Minibinder variants against a Pseudomonas 4Fe-4S Wbl-type domain-containing protein

A loop phenylalanine, lying near a run of leucine and isoleucine side chains on a helix, marked the site on the target, a 4Fe-4S Wbl-type domain-containing protein from Pseudomonas. All structures and binding effects described here were computed, and none was measured.

Target sequence: MSVTYLPLEAWNKHWKLDGLRVRCRLCGSAQCFTDAVAFSHALGCKARSLKAQYPGRELTSILHQKIQSGLS

Starting binder: NKLKLLKKKMKRSFKILFRPIAYYALVKPGRKPGVSELRIIMRILRRLERKIDKQAKLVVKGEISENEAQKEIINYAIRLIKEARAEMANN

Predicted starting complex, target first:
Amino acid sequence: MSVTYLPLEAWNKHWKLDGLRVRCRLCGSAQCFTDAVAFSHALGCKARSLKAQYPGRELTSILHQKIQSGLS
Amino acid sequence: NKLKLLKKKMKRSFKILFRPIAYYALVKPGRKPGVSELRIIMRILRRLERKIDKQAKLVVKGEISENEAQKEIINYAIRLIKEARAEMANN
């Protein structure tokens, strides 16, 4: 795999696309990547945040930005 | 069959992910897609399915991980959509 787009690499560090679901790599909790609701981590997950997280929206935004950038 | 199940899972996830992304990249804002845009989107999805078939075989053989396959599929989809945008700009 060639070195690529840093925002996608950062996303993959914390999240995994697992079939139709986005899964936290730390706690294993998952939701459908098309869900509009904030991500819910398993209890005690270190990645858990007071701010709402929307990893499916983040992935989509990252991909849109890469496509629109004109860069490879 | 392990290969068949993996292909099905990956095709469903990446088509659902990339169909709307291709739509937004290729269809002018505020418009319904025309016949030519829909054809281009369907061509992208067919090519993506073929790439998924190849990657799934490598995963089942143990030659790459699922994570590596997903990265390759995503990068391929991005290239296809960018190529389609360039092609339409020449039209």

The 91-residue binder met the target with its first and third helices. On the first, Ile16 and Leu17 lay against that phenylalanine, target Phe33, while binder Leu17, Phe18 and Ile21 gathered around target Leu63. On the third, Ile78, Ile81 and Lys82 rested on target Ile67. Each round made one or two swaps in the baseline, meaning the best design up to that point, and was judged against it.

Round 1 combined Lys71Asp and Arg85Lys on the binder's third helix. Lys71 had formed a salt bridge with target Glu9, and Arg85 had hydrogen-bonded to the backbone of target Ile67. The variant was a better predicted binder, and both swaps were carried forward. Asp71 lay against target Met1, while Lys85 only grazed target Ile67 and Gln68. Losing two polar contacts did not explain the gain, and this round alone could not assign it to either swap.

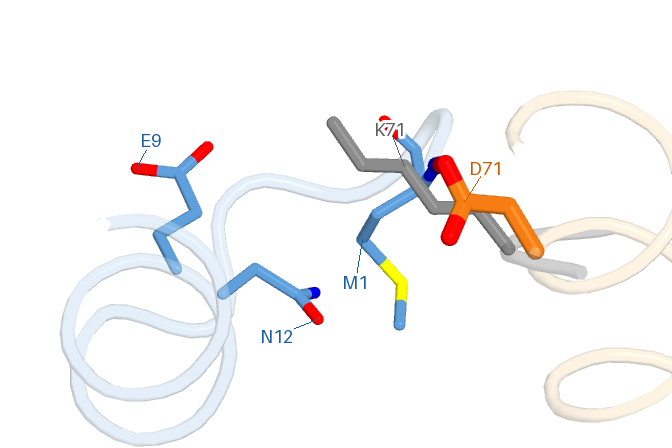
Lys71Asp, with the old side chain in gray, the new one in orange, and target Met1, Glu9 and Asn12 in blue. Only one of the repeated predictions is pictured each time, with dashes for its possible hydrogen bonds; the discussion ignores those that don't recur across predictions.

Round 2 tried Lys85His, replacing the lysine that brushed target Ile67 and Gln68. It was far inferior by the score and was dropped. The binder could no longer be placed on the target with confidence. A rigid ring may have fitted less easily than a flexible chain, though lysine's faint contacts offered little explanation for so large a loss.

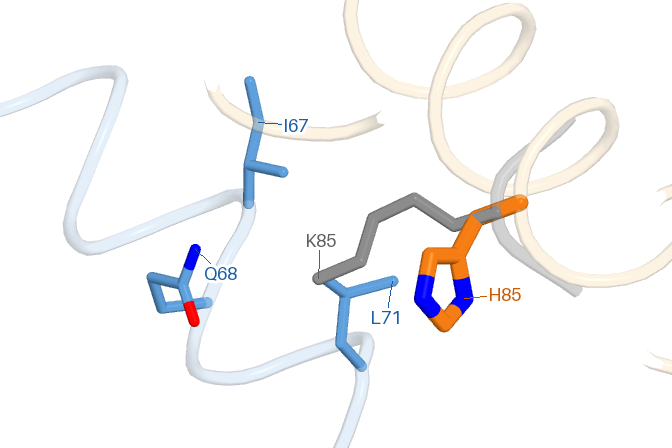
Lys85His with target Ile67, Gln68 and Leu71.

In round 3, Lys82Leu replaced a third-helix lysine that lay on target Ile67 and hydrogen-bonded to the backbone of target Lys66 and Leu71. This gave a poorer predicted binder, so lysine stayed. Leucine kept the contact with Ile67, but its side chain could donate no hydrogen bonds. The lysine's amino group had probably helped by engaging backbone carbonyls near the end of the target helix.

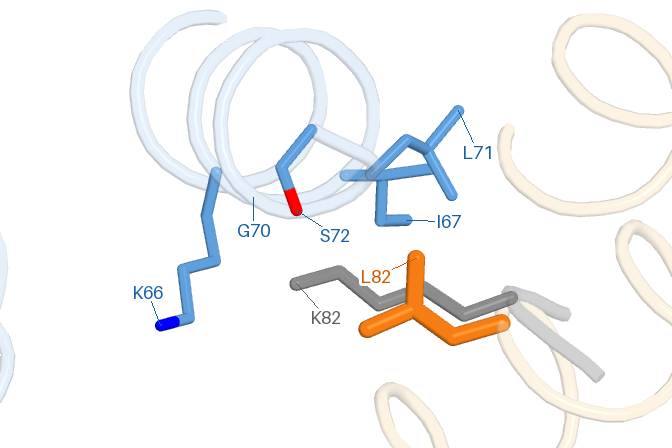
Lys82Leu with target Lys66, Ile67, Gly70, Leu71 and Ser72.

Round 4 paired Ile16Leu with Ala25Pro on the first helix. Ile16 had rested on target Leu20 and Phe33, and Ala25 had just reached target Ile67. By the score the pair was far inferior, and neither swap was kept. No reliable arrangement of the complex emerged. Proline, which lacks the backbone hydrogen used in helical bonding, was a plausible cause, but the altered branching at position 16 could also have contributed.

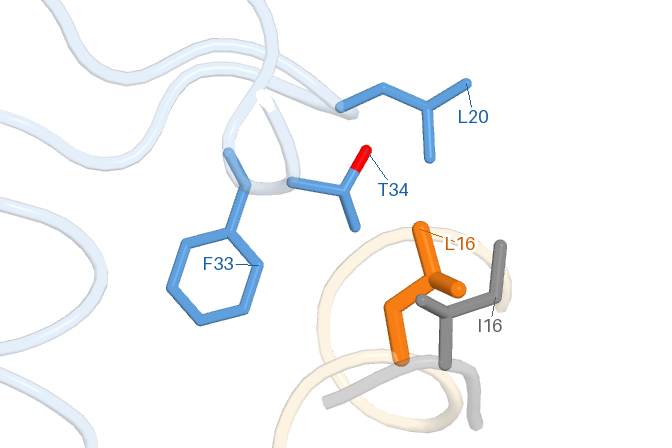
Ile16Leu beside target Leu20, Phe33 and Thr34.

Round 5 made Phe14Trp, at a first-helix residue that sat against the target's own Leu17, on a strand. The result was a much poorer predicted binder and was set aside. Tryptophan still met that leucine, but contacts shifted elsewhere. Binder Ile21 gained target Ile67, and binder Gln70 moved its hydrogen bond from the backbone of target Leu17 to target Asn12. Binder Tyr24 left target His64, and binder Lys82 lost its bond to the backbone of target Lys66. The larger ring seemed to have nudged both helices out of position.

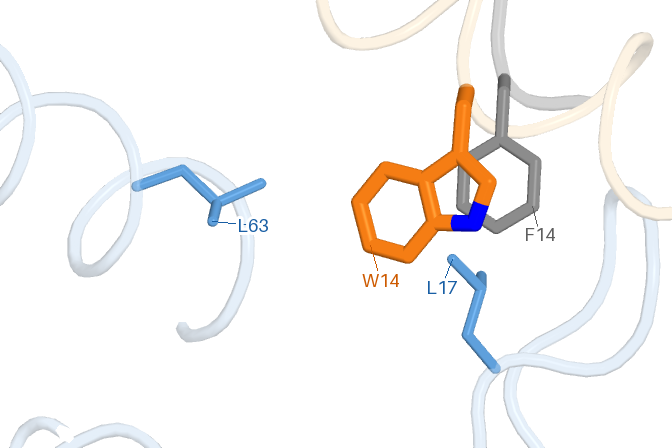
Phe14Trp with target Leu17 and Leu63.

Round 6 introduced Ile81Tyr and Lys85Tyr on the third helix, where Ile81 had pressed on target Ile67 and Lys85 had skimmed target Ile67 and Gln68. The baseline was far superior by the score and was retained. The variant had no dependable docked position. Two bulky rings a helical turn apart may have crowded Ile67, although their effects could not be separated.

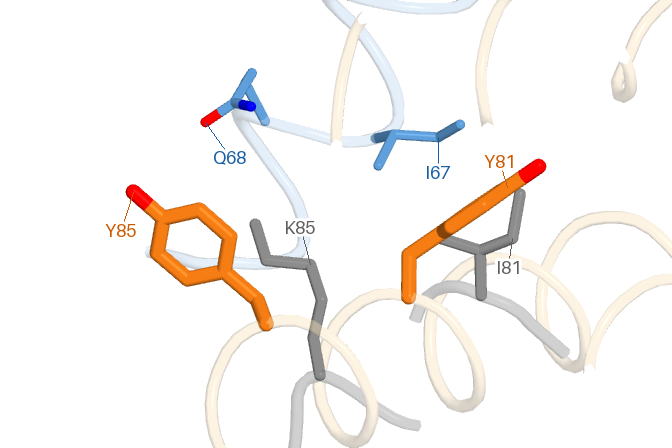
Ile81Tyr and Lys85Tyr with target Ile67 and Gln68.

The swap in round 7 was Ile21Asn, at a first-helix residue lying across target Leu63 and His64. It produced a far poorer predicted binder and was discarded. The placement of the binder became uncertain. Asparagine is close to isoleucine in size, so the likely trouble was a polar amide in a spot suited to hydrocarbon.

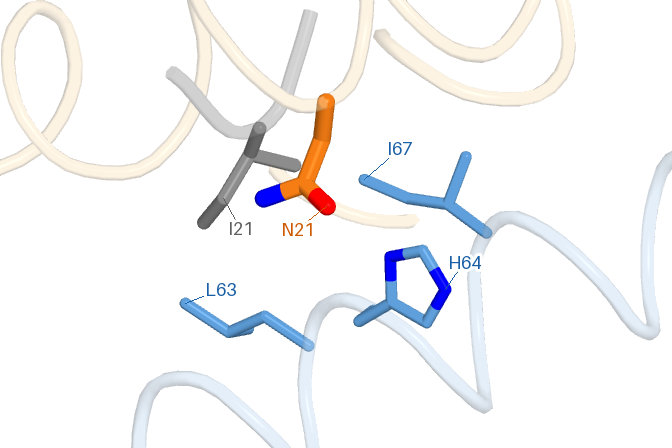
Ile21Asn with target Leu63, His64 and Ile67.

Round 8 tested Asn67Asp on the third helix, where the asparagine made only glancing contact with target Lys16 and Arg25. The variant was superior by the score and became the baseline. Asp67 formed salt bridges with both of those residues. Because aspartate has nearly the shape of asparagine, the gain most likely came from setting a negative charge beside two positive side chains.

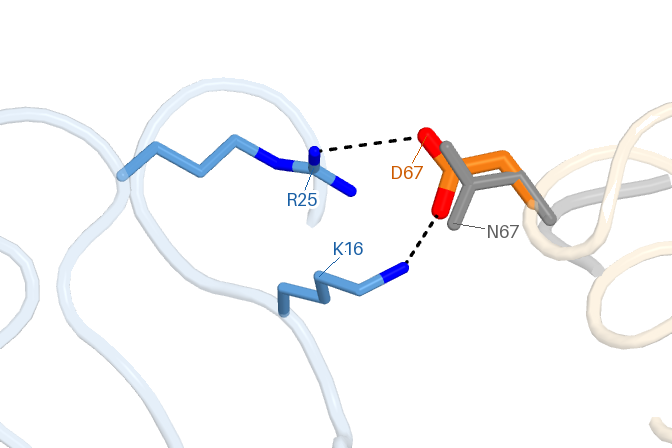
Asn67Asp with target Lys16 and Arg25.

Round 9 applied Lys85Arg, returning the starting residue to a position where lysine lightly touched target Ile67 and Gln68. The two designs were about level by the score, and Lys85 remained. Arginine restored the hydrogen bond to the backbone of target Ile67, which apparently added little. This suggested that the gain in round 1 had owed more to Lys71Asp, though the baseline had changed since then.

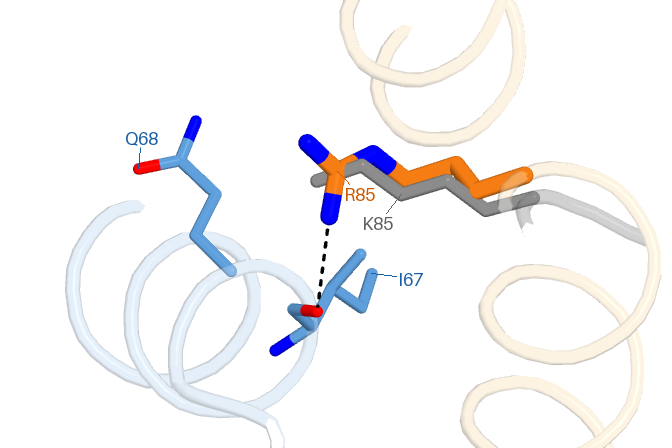
Lys85Arg beside target Ile67 and Gln68.

In round 10, Leu17Pro replaced the first-helix leucine that nestled among target Phe33, Leu59 and Leu63. A much poorer predicted binder resulted, and the swap was rejected. The modelled complex was too uncertain to read contacts from. Proline probably both removed the leucine's reach into this hydrophobic patch and disturbed the helix carrying the neighboring contacts.

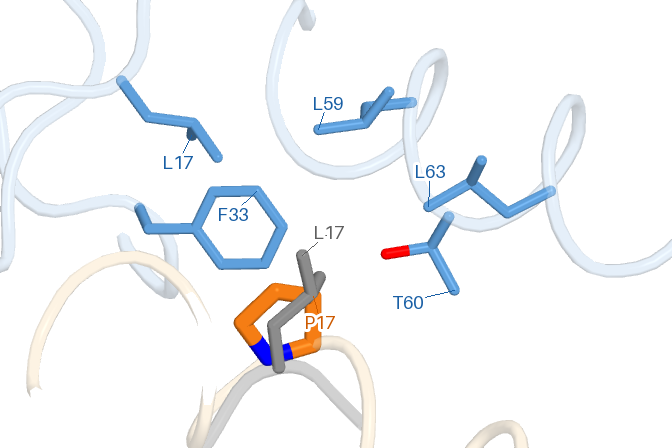
Binder Leu17Pro with target Leu17, Phe33, Leu59, Thr60 and Leu63.

Round 11 joined Leu17Ala to Asp67Leu. Binder Leu17 had contacted target Phe33, Leu59 and Leu63, while binder Asp67 had paired with target Lys16 and Arg25. This design was far inferior by the score, leaving the baseline unchanged. It yielded no trustworthy binding geometry. Alanine suits a helix but would leave the hydrophobic patch underfilled, and leucine cannot form salt bridges, so either swap or both could have been responsible.

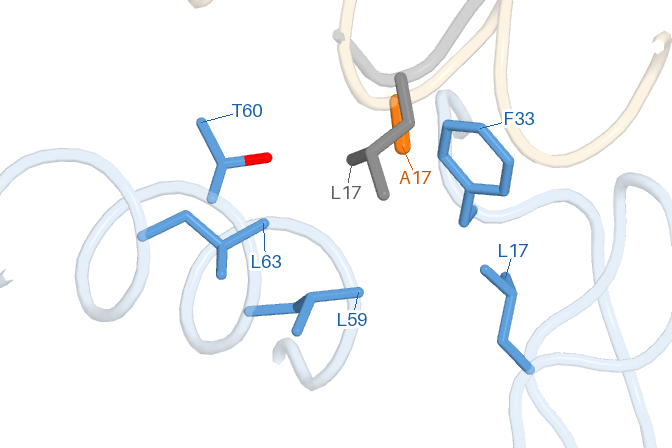
Binder Leu17Ala, with the variant laid onto the earlier design's pose, beside target Leu17, Phe33, Leu59, Thr60 and Leu63.

Round 12 tried Lys85Thr, shortening the side chain that grazed target Ile67 and Gln68. The variant was a comparable predicted binder and did not displace the baseline. Threonine made no lasting contact with the target. Since arginine, lysine and threonine fared alike, contact from this position appeared dispensable, even though histidine had been poorly tolerated.

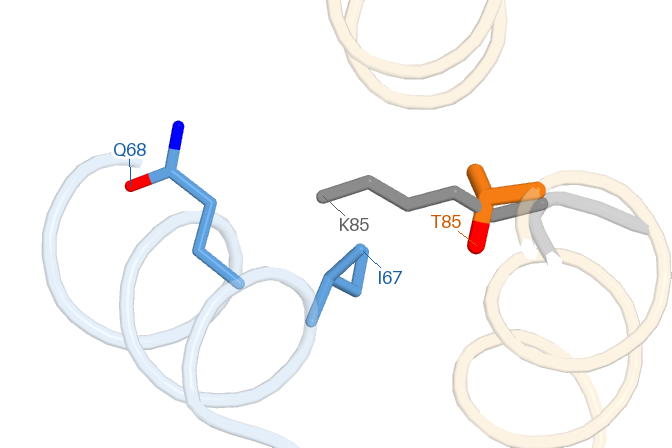
Lys85Thr with target Ile67 and Gln68.

Round 13 made Leu17Tyr, at the binder leucine seated against target Phe33, Leu59 and Leu63. By the score it was far inferior, and leucine was kept. The binder's position on the target was left in doubt. Tyrosine's long ring and polar hydroxyl probably did not fit there. Taken with the proline and alanine variants, this pointed to a preference for a medium-sized aliphatic side chain.

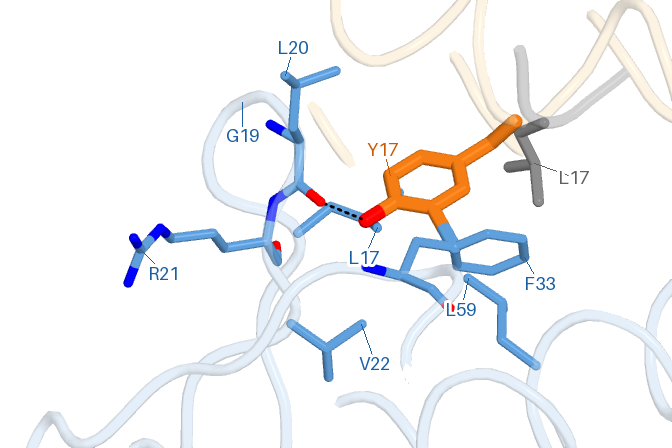
Binder Leu17Tyr with target Leu17, Gly19, Leu20, Arg21, Val22, Phe33 and Leu59.

Round 14 brought together Ile21Arg and Glu72Arg. Ile21 had lain on target Leu63 and His64, whereas Glu72, on the third helix, had no regular partner on the target. The combination was a far poorer predicted binder and was not adopted. Neither arginine held a target contact. Binder Tyr24 lost target His64, and binder Gln70 and Lys82 lost their hydrogen bonds to the backbone of target Leu17 and Leu71, respectively, while binder Asn75 gained one to the backbone of target Val3. Lost hydrophobic contact at position 21 would agree with round 7, but a share for Glu72Arg could not be excluded.

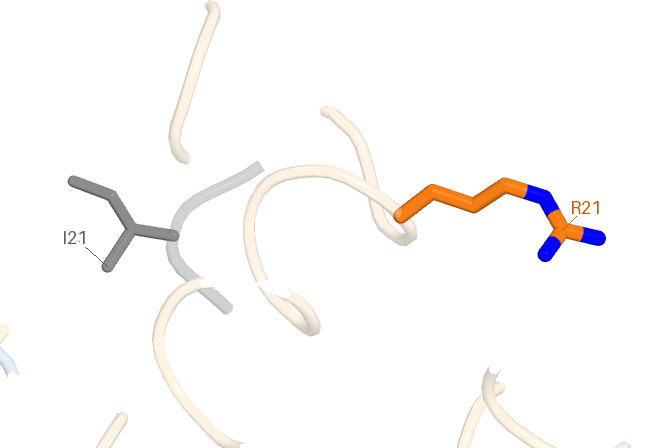
Ile21Arg, with the old binder laid onto the new pose and no target residue near enough to draw.

Round 15 combined Ser13Leu on the first helix with Ile81Val on the third. Ser13 had sat against target loop residues Gly19 and Leu20, and Ile81 against target Ile67. The baseline proved far superior by the score and stood. No convincing complex was obtained for the variant. Leucine may have been too large so close to the loop, or valine too short to cover Ile67, and the round did not distinguish these possibilities.

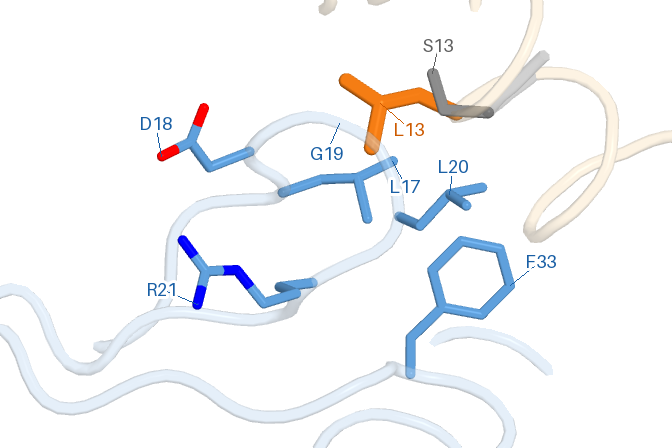
Ser13Leu, with the variant laid onto the earlier design's pose, beside target Leu17, Asp18, Gly19, Leu20, Arg21 and Phe33.

In round 16, Asp67Tyr replaced the binder aspartate that bridged target Lys16 and Arg25. It made a much poorer predicted binder, so aspartate stayed. Tyrosine leaned on target Asn12, and both salt bridges were gone. As a single swap, it supported the inference that negative charge mattered here and that a larger neutral surface was no substitute.

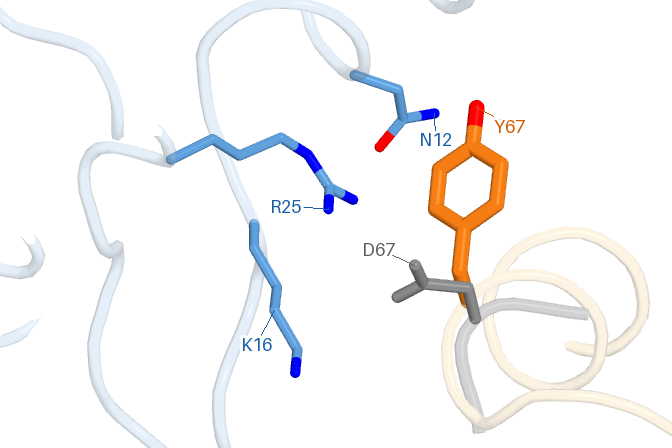
Asp67Tyr with target Asn12, Lys16 and Arg25.

Round 17 tested Lys15Leu, at a first-helix position with no consistent target contact. This was a better predicted binder and was carried forward. Leucine did not engage the target either, but binder Lys9 now lay against target Asp18, and binder Ser13 gained contact with target Leu17 and a hydrogen bond to the backbone of target Gly19. The effect was presumably indirect, perhaps through a steadier or slightly reseated first helix.

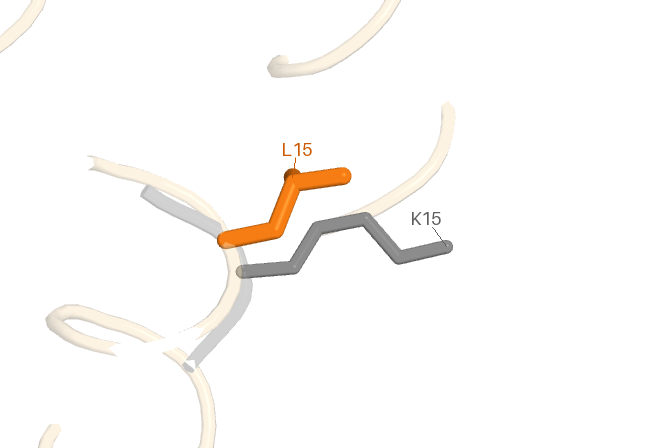
Lys15Leu, with no target residue near enough to draw.

The best design overall carried Lys15Leu, Asn67Asp, Lys71Asp and Arg85Lys. It was a far better predicted binder than the start, and its interface was modelled with confidence.

Final binder: NKLKLLKKKMKRSFLILFRPIAYYALVKPGRKPGVSELRIIMRILRRLERKIDKQAKLVVKGEISEDEAQDEIINYAIRLIKEAKAEMANN

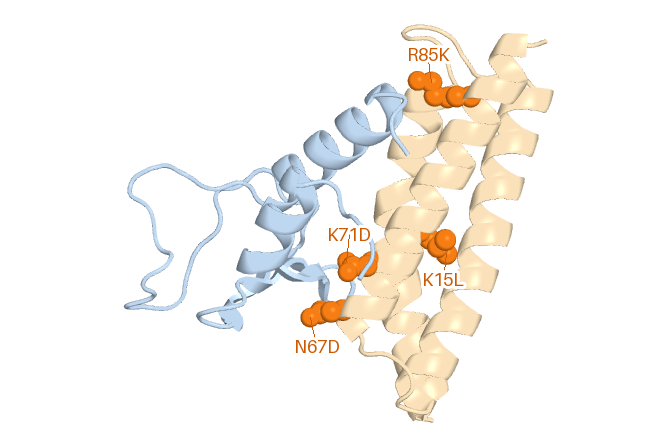
The whole final complex, with the target in pale blue, the binder in pale orange and the side chains that differ from the start as orange spheres.

The predictions favored a closely fitted hydrophobic face on the binder's first helix. Its center called for medium aliphatic side chains, with Leu17 against target Phe33, Leu59 and Leu63, and Ile21 against target Thr60, Leu63 and His64. Binder Phe14, Ile16, Phe18 and Tyr24 completed that face, with a small Ser13 beside target Gly19 and Lys9 paired with target Asp18. Away from the contact surface, leucine was preferred to lysine at binder position 15.

On the third helix, they favored a negative Asp67 facing target Lys16 and Arg25, with binder Glu66 also reaching Lys16. Binder Ile78 and Ile81 covered target Ile67, and Lys82 supplied a hydrogen-bond donor to the nearby target backbone. Binder Asp71 probably helped, for reasons the contacts left unclear, and position 85 accepted lysine, arginine or threonine. The changes to avoid in the binder were proline in the first helix, larger rings at 14 or 17, polar or charged residues at 21, loss of the charge at 67, leucine at 82 and histidine at 85. Swaps at 13, 16 and 81 fared badly only in pairs, so the case against them was less certain.